A binder for this site has to deal with several kinds of chemistry at once. The target, a DUF3892 domain-containing protein from Chloroflexota, presents short strands and loops in which charged side chains, exposed backbone and greasy groups lie close together. Which should a nanobody answer with polar bonds, and which should it simply cover?

Target sequence: MGTKKLDGLVEAVRYGPDGDIVAVRMYERRGPTYSDSKIISREELVKRLKKGQTIVAGERKMYLASTFQVRFPIRLAGEKGREKLVTTQETPPPHDQLDGVPVF

Starting nanobody: QVQLQESGGGLVQAGGSLRLSCAASERTDSIYLMGWFRQAPGREREFLAQISWGDGSPYYAESVKDRTTISRDNAKNTVYLEMNNLNADDTGIYFCAAWVRTGRRPARGYQYWGQGTQVTVSS

In silico complex, binder last:
Amino acid sequence: MGTKKLDGLVEAVRYGPDGDIVAVRMYERRGPTYSDSKIISREELVKRLKKGQTIVAGERKMYLASTFQVRFPIRLAGEKGREKLVTTQETPPPHDQLDGVPVF
Amino acid sequence: QVQLQESGGGLVQAGGSLRLSCAASERTDSIYLMGWFRQAPGREREFLAQISWGDGSPYYAESVKDRTTISRDNAKNTVYLEMNNLNADDTGIYFCAAWVRTGRRPARGYQYWGQGTQVTVSS
Repeated sequence: MGTKKLDGLVEAVRYGPDGDIVAVRMYERRGPTYSDSKIISREELVKRLKKGQTIVAGERKMYLASTFQVRFPIRLAGEKGREKLVTTQETPPPHDQLDGVPVF
Repeated sequence: QVQLQESGGGLVQAGGSLRLSCAASERTDSIYLMGWFRQAPGREREFLAQISWGDGSPYYAESVKDRTTISRDNAKNTVYLEMNNLNADDTGIYFCAAWVRTGRRPARGYQYWGQGTQVTVSS
């Protein structure tokens, strides 16, 4: 049994006009370290989650490389082709809803 | 309450350009996003563009992105919309809107709307 590694950490989310997410600001795993934060589209985030990547919401600790405080998982919920991005909700909301994640 | 006032509408020639302004007042420190929408008679309101109040990042509707620019002047609490190569289908009422936040949690969608400014494109 192996230890699951964190593939990405979302620190902030941007919503679009229809209520769904248009982008996130996240750190990405690059081997033993993590990148600087990048803006990743909704489509790319969904693609990574469908590939089984472990992506969470949280915060980077200042002045400590690759040190994070993990707060929530980020998951897809709902029917195939109409999934919504969520954290801990079990019932899929009508639009993406990353409760507890700051907006940018 | 955020209050929004659009200006810059009027009659424009086909092939021309529009430049609209939206001044925000009161509680402007709560603004997360500013957006522009339009509505032609008998049609649903259509999103055109939005801009992040924090970092100025724009986001455009695909149908207009090639000829549209949204920008801001935070010192004046004003957002601008420029659209080029106008045609008759661009006629309508253009609305400025604000999406506000309370702390880390945003409201659900645009809550505050201006009265709108009429743009009429003539041939």

Structures and outcomes alike are computed, with a score of the modelled interface standing in for experiment. Each trial makes a replacement in the nanobody and is compared with the parent, the best design so far. Residues are numbered sequentially along each chain, not by an antibody scheme.

The binder's Gln50, in CDR2, hydrogen-bonds to the backbone of target Tyr15. What happens with an aromatic ring there, in Q50F?

Prediction: The variant is far inferior by the score, and no reliable pose emerges. Phenylalanine cannot make that hydrogen bond, and its rigid ring may also fit the space poorly.

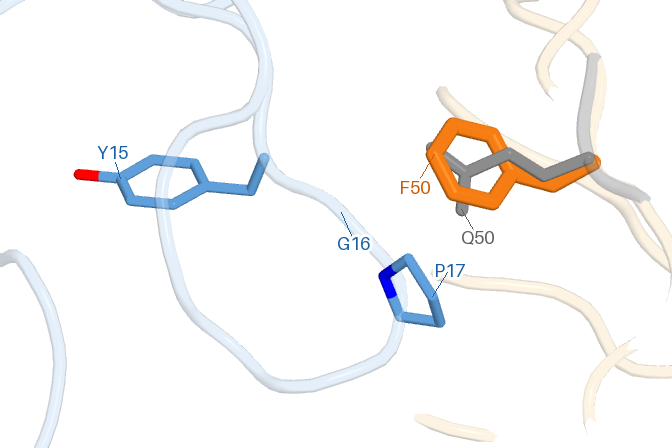
Q50F, overlaid on the parent's pose, near target Tyr15, Gly16 and Pro17, with the old side chain gray, the new one orange and target residues blue. Throughout, dashed lines are the polar contacts of just the one model drawn; the description keeps to bonds found in a majority of the models.

Arg108, in the binder's CDR3, only grazes target Gln97 and Asp99. How does R108Y fare?

Prediction: The score is about level, and the parent stays. The tyrosine finds no lasting contact, and binder Arg104 stops packing against target Pro102. Neither loss seems to matter much.

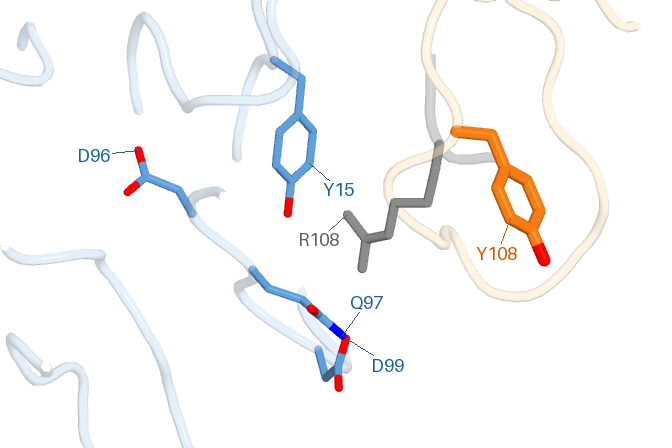
R108Y with target Tyr15, Asp96, Gln97 and Asp99.

Ser52, in CDR2, hydrogen-bonds to target Arg14. What does S52T do, keeping the hydroxyl and adding a methyl group?

Prediction: By the score it is inferior, and its placement on the target is uncertain. A hydroxyl alone is apparently not enough; the extra branch may crowd a tight spot.

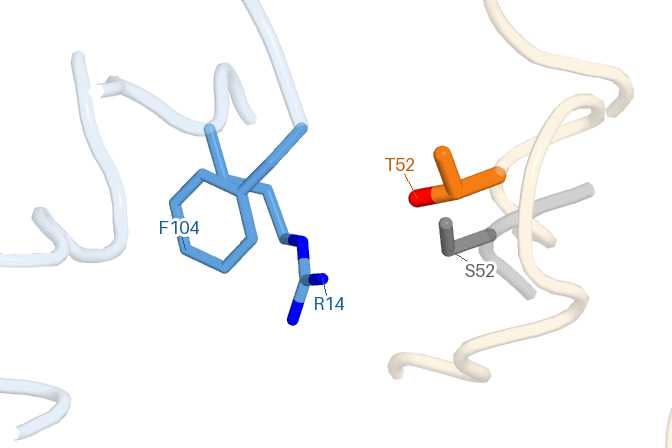
S52T beside target Arg14 and Phe104.

The binder's Trp99, in CDR3, rests against target Tyr15 and Gly16. Can a smaller hydrophobic residue do the job, as in W99L?

Prediction: The score puts this variant far below the parent, with no dependable pose. Glycine leaves the target's backbone exposed, and a broad, flat indole probably covers it in a way leucine cannot.

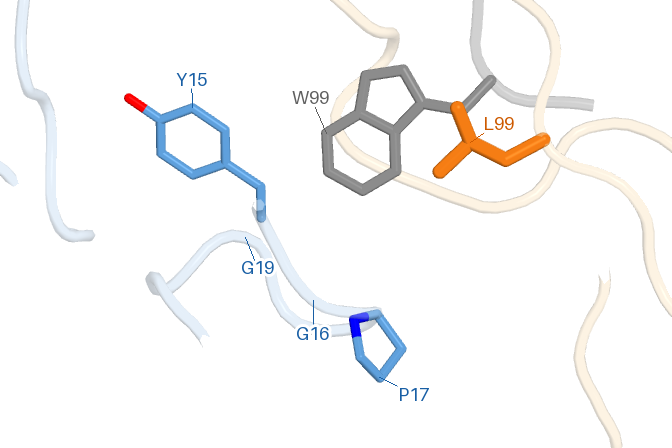
W99L near target Tyr15, Gly16, Pro17 and Gly19.

Binder Ser52 has a positively charged partner in target Arg14. What comes of making it negative with S52D?

Prediction: The result is far inferior by the score. No complex is modelled with confidence, so there is no salt bridge to point to. Aspartate is larger than serine and costly to strip of water, which may outweigh any attraction.

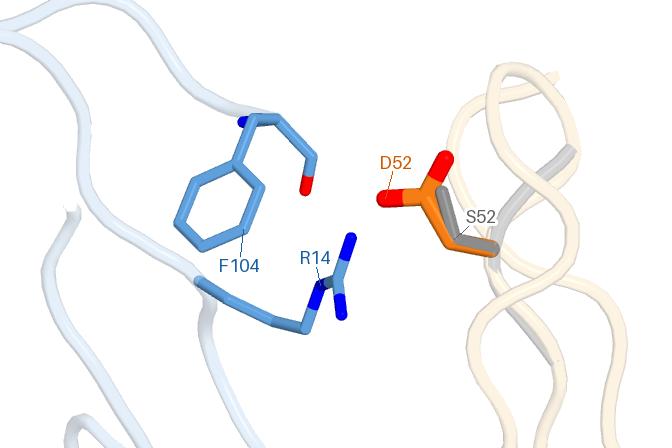
S52D, overlaid on the parent's pose, with target Arg14 and Phe104.

Nearby in CDR2, Asp55 forms a salt bridge with target Arg14. How does its neutral counterpart perform in D55N?

Prediction: It scores as inferior and yields no trustworthy pose. Asparagine keeps nearly the same shape, so the missing negative charge is the likely cause.

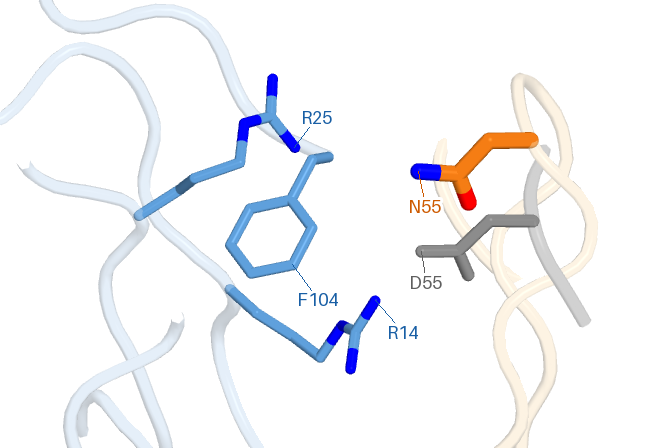
D55N with target Arg14, Arg25 and Phe104.

Another salt bridge joins Arg105, in CDR3, to target Asp99. What is the effect of R105N?

Prediction: The score hardly moves, and the parent is retained. Asn105 hydrogen-bonds to the backbone of target Gly100, while binder Arg104 loses its packing on target Pro102. The salt bridge looks dispensable, perhaps because the new bond makes up for it.

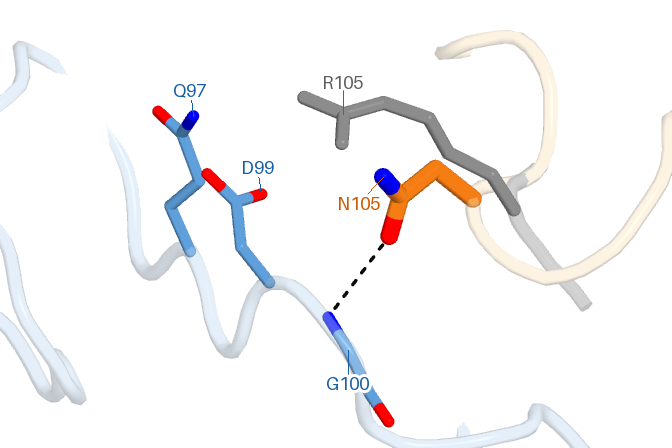
R105N beside target Gln97, Asp99 and Gly100.

Tyr110, late in CDR3, lies against target Pro17. What if Y110S trades the ring for a small polar side chain?

Prediction: This design is far inferior by the score and has no convincing pose. Aromatic rings pack well against proline, and serine would give up that contact along with any support the tyrosine lends its own loop.

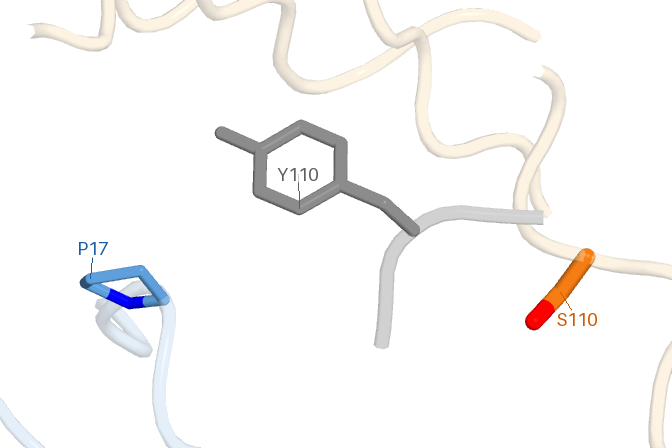
Y110S, overlaid on the parent's pose, near target Pro17.

Binder Ser52 still holds its hydrogen bond to target Arg14. How does the largest side chain behave there, in S52W?

Prediction: The score rates it inferior, and the pose is again uncertain. Tryptophan could in principle stack against arginine, but with threonine and aspartate also falling short, limited room is the simplest explanation.

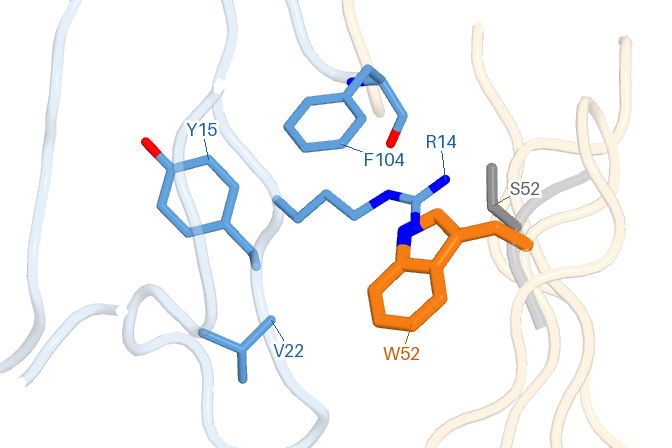
S52W among target Arg14, Tyr15, Val22 and Phe104.

In CDR1, Tyr32 hydrogen-bonds to the backbone of target Tyr15 and Phe104 and packs against Val103 and Phe104. What follows from Y32L, which removes both ring and hydroxyl?

Prediction: The variant is far superior by the score and becomes the parent. Leu32 itself only brushes target Val103, but the interface shifts around it. Binder Leu33 now packs on Val103, framework Phe37 on Pro17, and Ser52 on Phe104. Binder Asp55 gives up target Arg14 and pairs with Arg25, while binder Tyr59 leaves Pro17 and binder Arg104 leaves Pro102. The bulky tyrosine may have been keeping its neighbours from settling against the target, despite its own good-looking contacts.

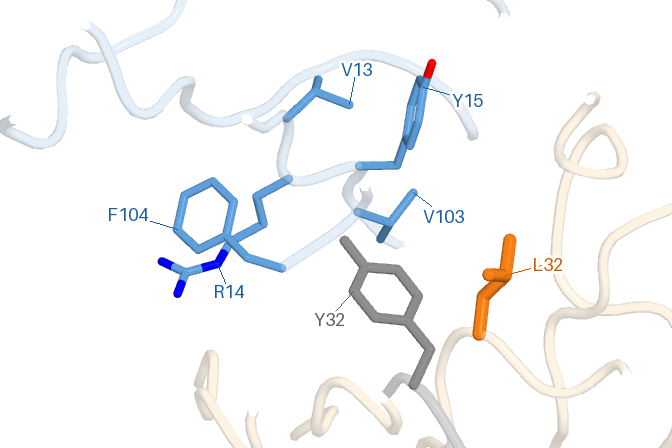
Y32L with target Val13, Arg14, Tyr15, Val103 and Phe104.

In the parent carrying Leu32, binder Ser52 packs against target Phe104. How does S52F fare, offering one ring to another?

Prediction: It is far inferior by the score, with no reliable pose. Every replacement tried here is larger than serine, which suggests that the position needs to be small even in the rearranged interface.

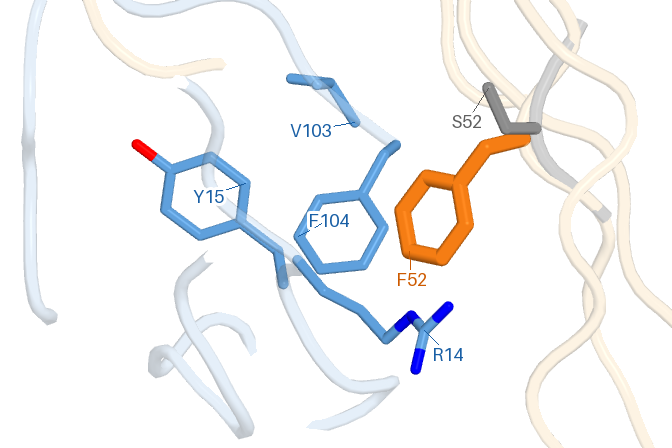
S52F, overlaid on the parent's pose, with target Arg14, Tyr15, Val103 and Phe104.

Binder Tyr110 now makes only glancing contact with target Pro17. What does a larger ring system do, in Y110W?

Prediction: The score is far inferior, and the complex cannot be placed with confidence. So light a contact does not explain so large a drop. Tyrosine's particular shape may help organize CDR3.

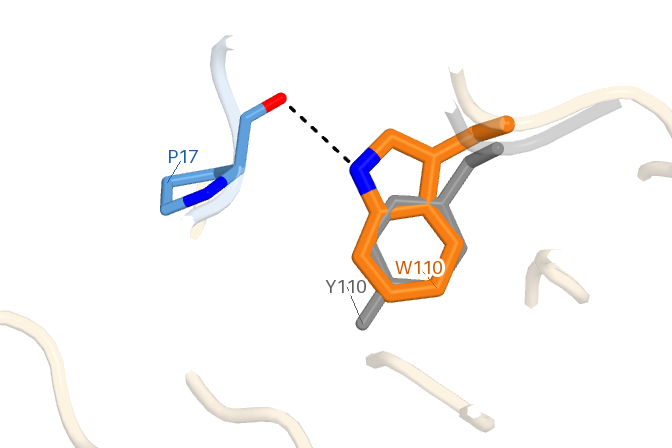
Y110W near target Pro17.

Binder Asp55 now forms its salt bridge with target Arg25. What happens when D55E lengthens the side chain by one carbon?

Prediction: This one is superior by the score and is carried forward alongside Leu32. Glu55 keeps the bridge to Arg25 and also packs on target Phe104. Binder Leu32 and Ser52 gain packing on target Val103, and binder Arg104 on target Gly100. The extra methylene probably lets the charge reach its partner while the side chain lies against the aromatic ring.

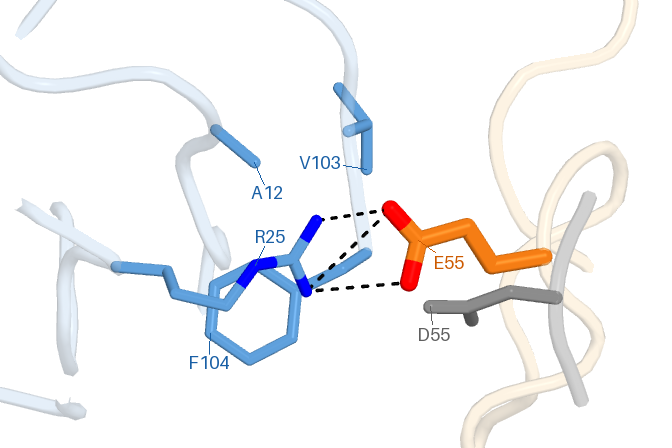
D55E with target Ala12, Arg25, Val103 and Phe104.

Binder Gln50 retains its hydrogen bond to the backbone of target Tyr15. How does a charged donor compare, in Q50K?

Prediction: By the score it is far inferior. The nanobody adopts a different pose, in which Lys50 hydrogen-bonds to target Thr88 and forms a salt bridge with target Asp99. Those bonds come at the price of the original arrangement. Since phenylalanine also does poorly here, that arrangement seems to depend on glutamine's neutral amide.

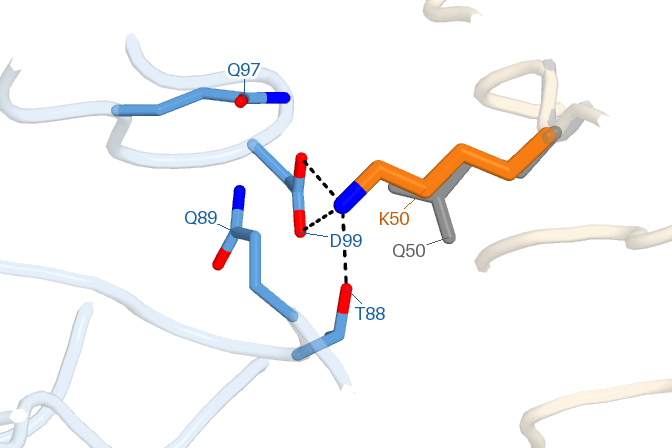
Q50K with target Thr88, Gln89, Gln97 and Asp99, the parent binder overlaid on the variant's pose.

Binder Tyr110 remains at the very edge of target Pro17. What about a nonaromatic hydrophobe, with Y110L?

Prediction: The variant ranks as far inferior by the score. The pose changes, and Leu110 makes no consistent contact with the target. Small, large and aliphatic replacements all fall well short, consistent with a structural role for tyrosine that its target contacts do not reveal.

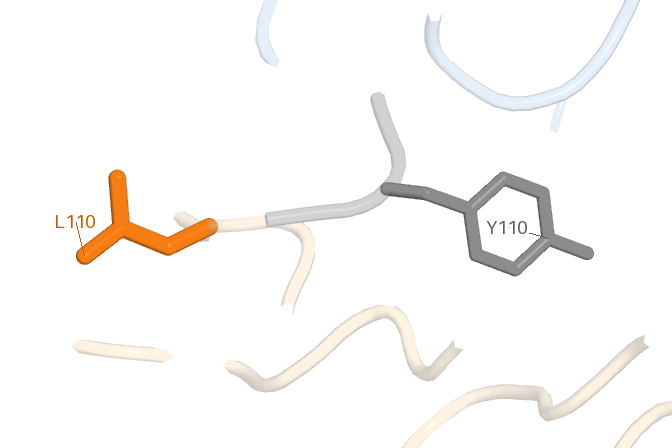
Y110L, with the parent binder overlaid on the variant's pose and no target residue close enough to draw.

The binder's Leu32 packs on target Val103. What does the compact, rigid ring of L32P do?

Prediction: The score marks it inferior. Pro32 still packs on Val103, and binder Tyr110 regains packing on target Pro17. However, binder Arg104 loses its backbone hydrogen bond and packing with target Gly100, and binder Arg105 loses target Gln97. Proline may constrain CDR1 in a way that disturbs CDR3, so being smaller than tyrosine is not the whole requirement.

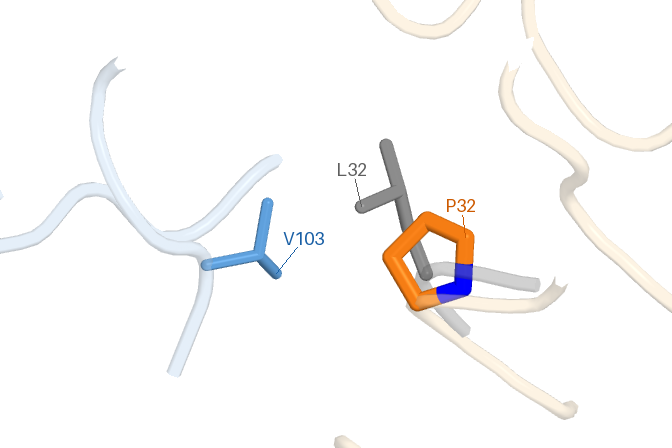
L32P beside target Val103.

Binder Arg104, in CDR3, packs on target Asp99 and Gly100 and makes a backbone-to-backbone hydrogen bond with Gly100. What does reversing its charge with R104D change?

Prediction: The two designs are roughly equal by the score, so the parent stands. Asp104 keeps the same packing and the same hydrogen bond. This position appears to work mainly through its backbone.

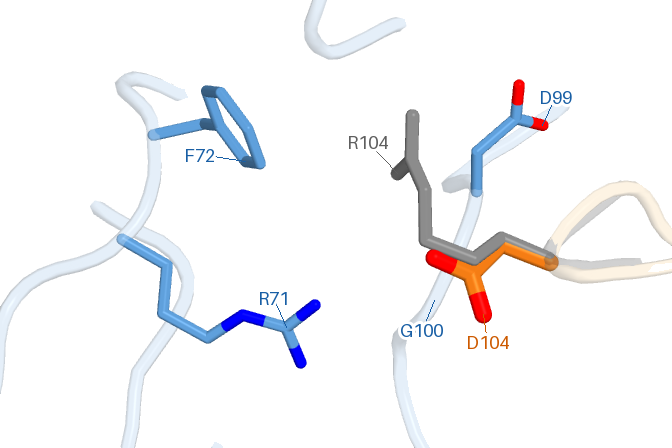
R104D with target Arg71, Phe72, Asp99 and Gly100.

Tyr59, in the binder's CDR2, packs against target Arg14 and Val22. How does a branched aliphatic side chain serve, in Y59I?

Prediction: It is far inferior by the score. Ile59 touches Arg14 but no longer reaches Val22. Binder Ser57 also loses target Phe104, and binder Arg104 comes near the like-charged target Arg71. Tyrosine's long, flat ring probably spans both of its partners and steadies the surrounding contacts.

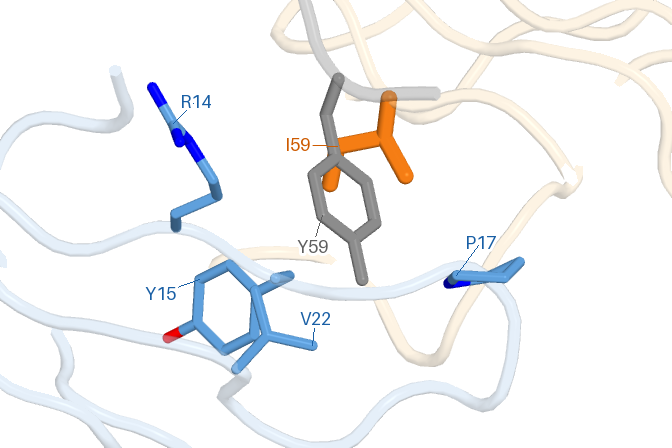
Y59I near target Arg14, Tyr15, Pro17 and Val22.

The best design overall is Y32L/D55E. It is far superior to the start by the score, and its interface is predicted with confidence.

Final nanobody: QVQLQESGGGLVQAGGSLRLSCAASERTDSILLMGWFRQAPGREREFLAQISWGEGSPYYAESVKDRTTISRDNAKNTVYLEMNNLNADDTGIYFCAAWVRTGRRPARGYQYWGQGTQVTVSS

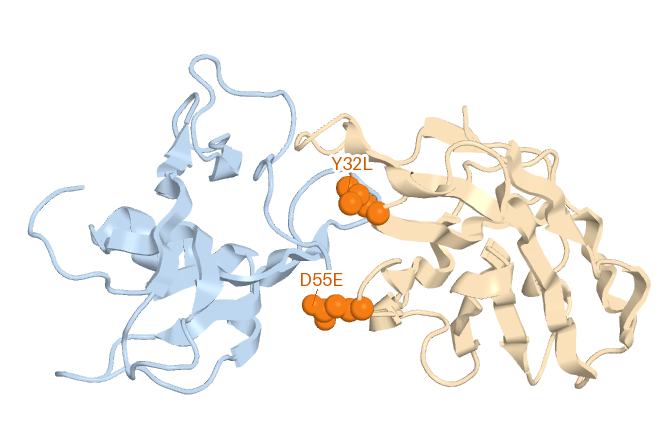
The whole final complex, with the target pale blue, the binder pale orange and the side chains that differ from the start as orange spheres.

The predictions favor a binder that fits closely around two parts of this target. One is the stretch from Arg14 to Val22. There the binder wants the neutral amide of Gln50 on the backbone of target Tyr15, the broad ring of Trp99 against Tyr15 and Gly19, and Tyr59 across Arg14 and Val22. Framework Phe37 and Phe47 cover target Pro17, though neither is varied in these trials. Binder Tyr110 is best left as tyrosine, however light its contact.

The other is the target's C-terminal Val103 and Phe104, together with nearby Arg25. Here the predictions favor a moderately sized aliphatic leucine at binder position 32, a small serine at 52, and a negative charge at 55, preferably with glutamate's reach. Binder positions 104, 105 and 108 are more forgiving, each accepting the one replacement tried with little change.

The choices to avoid are tyrosine or proline at 32, added bulk at 52, a ring or positive charge at 50, a neutral amide at 55, and aliphatic substitutes for the aromatics at 59, 99 and 110. In these models, a residue's own hydrogen bonds and salt bridges are an incomplete guide to its worth, and how well it lets the rest of the binder sit can matter more.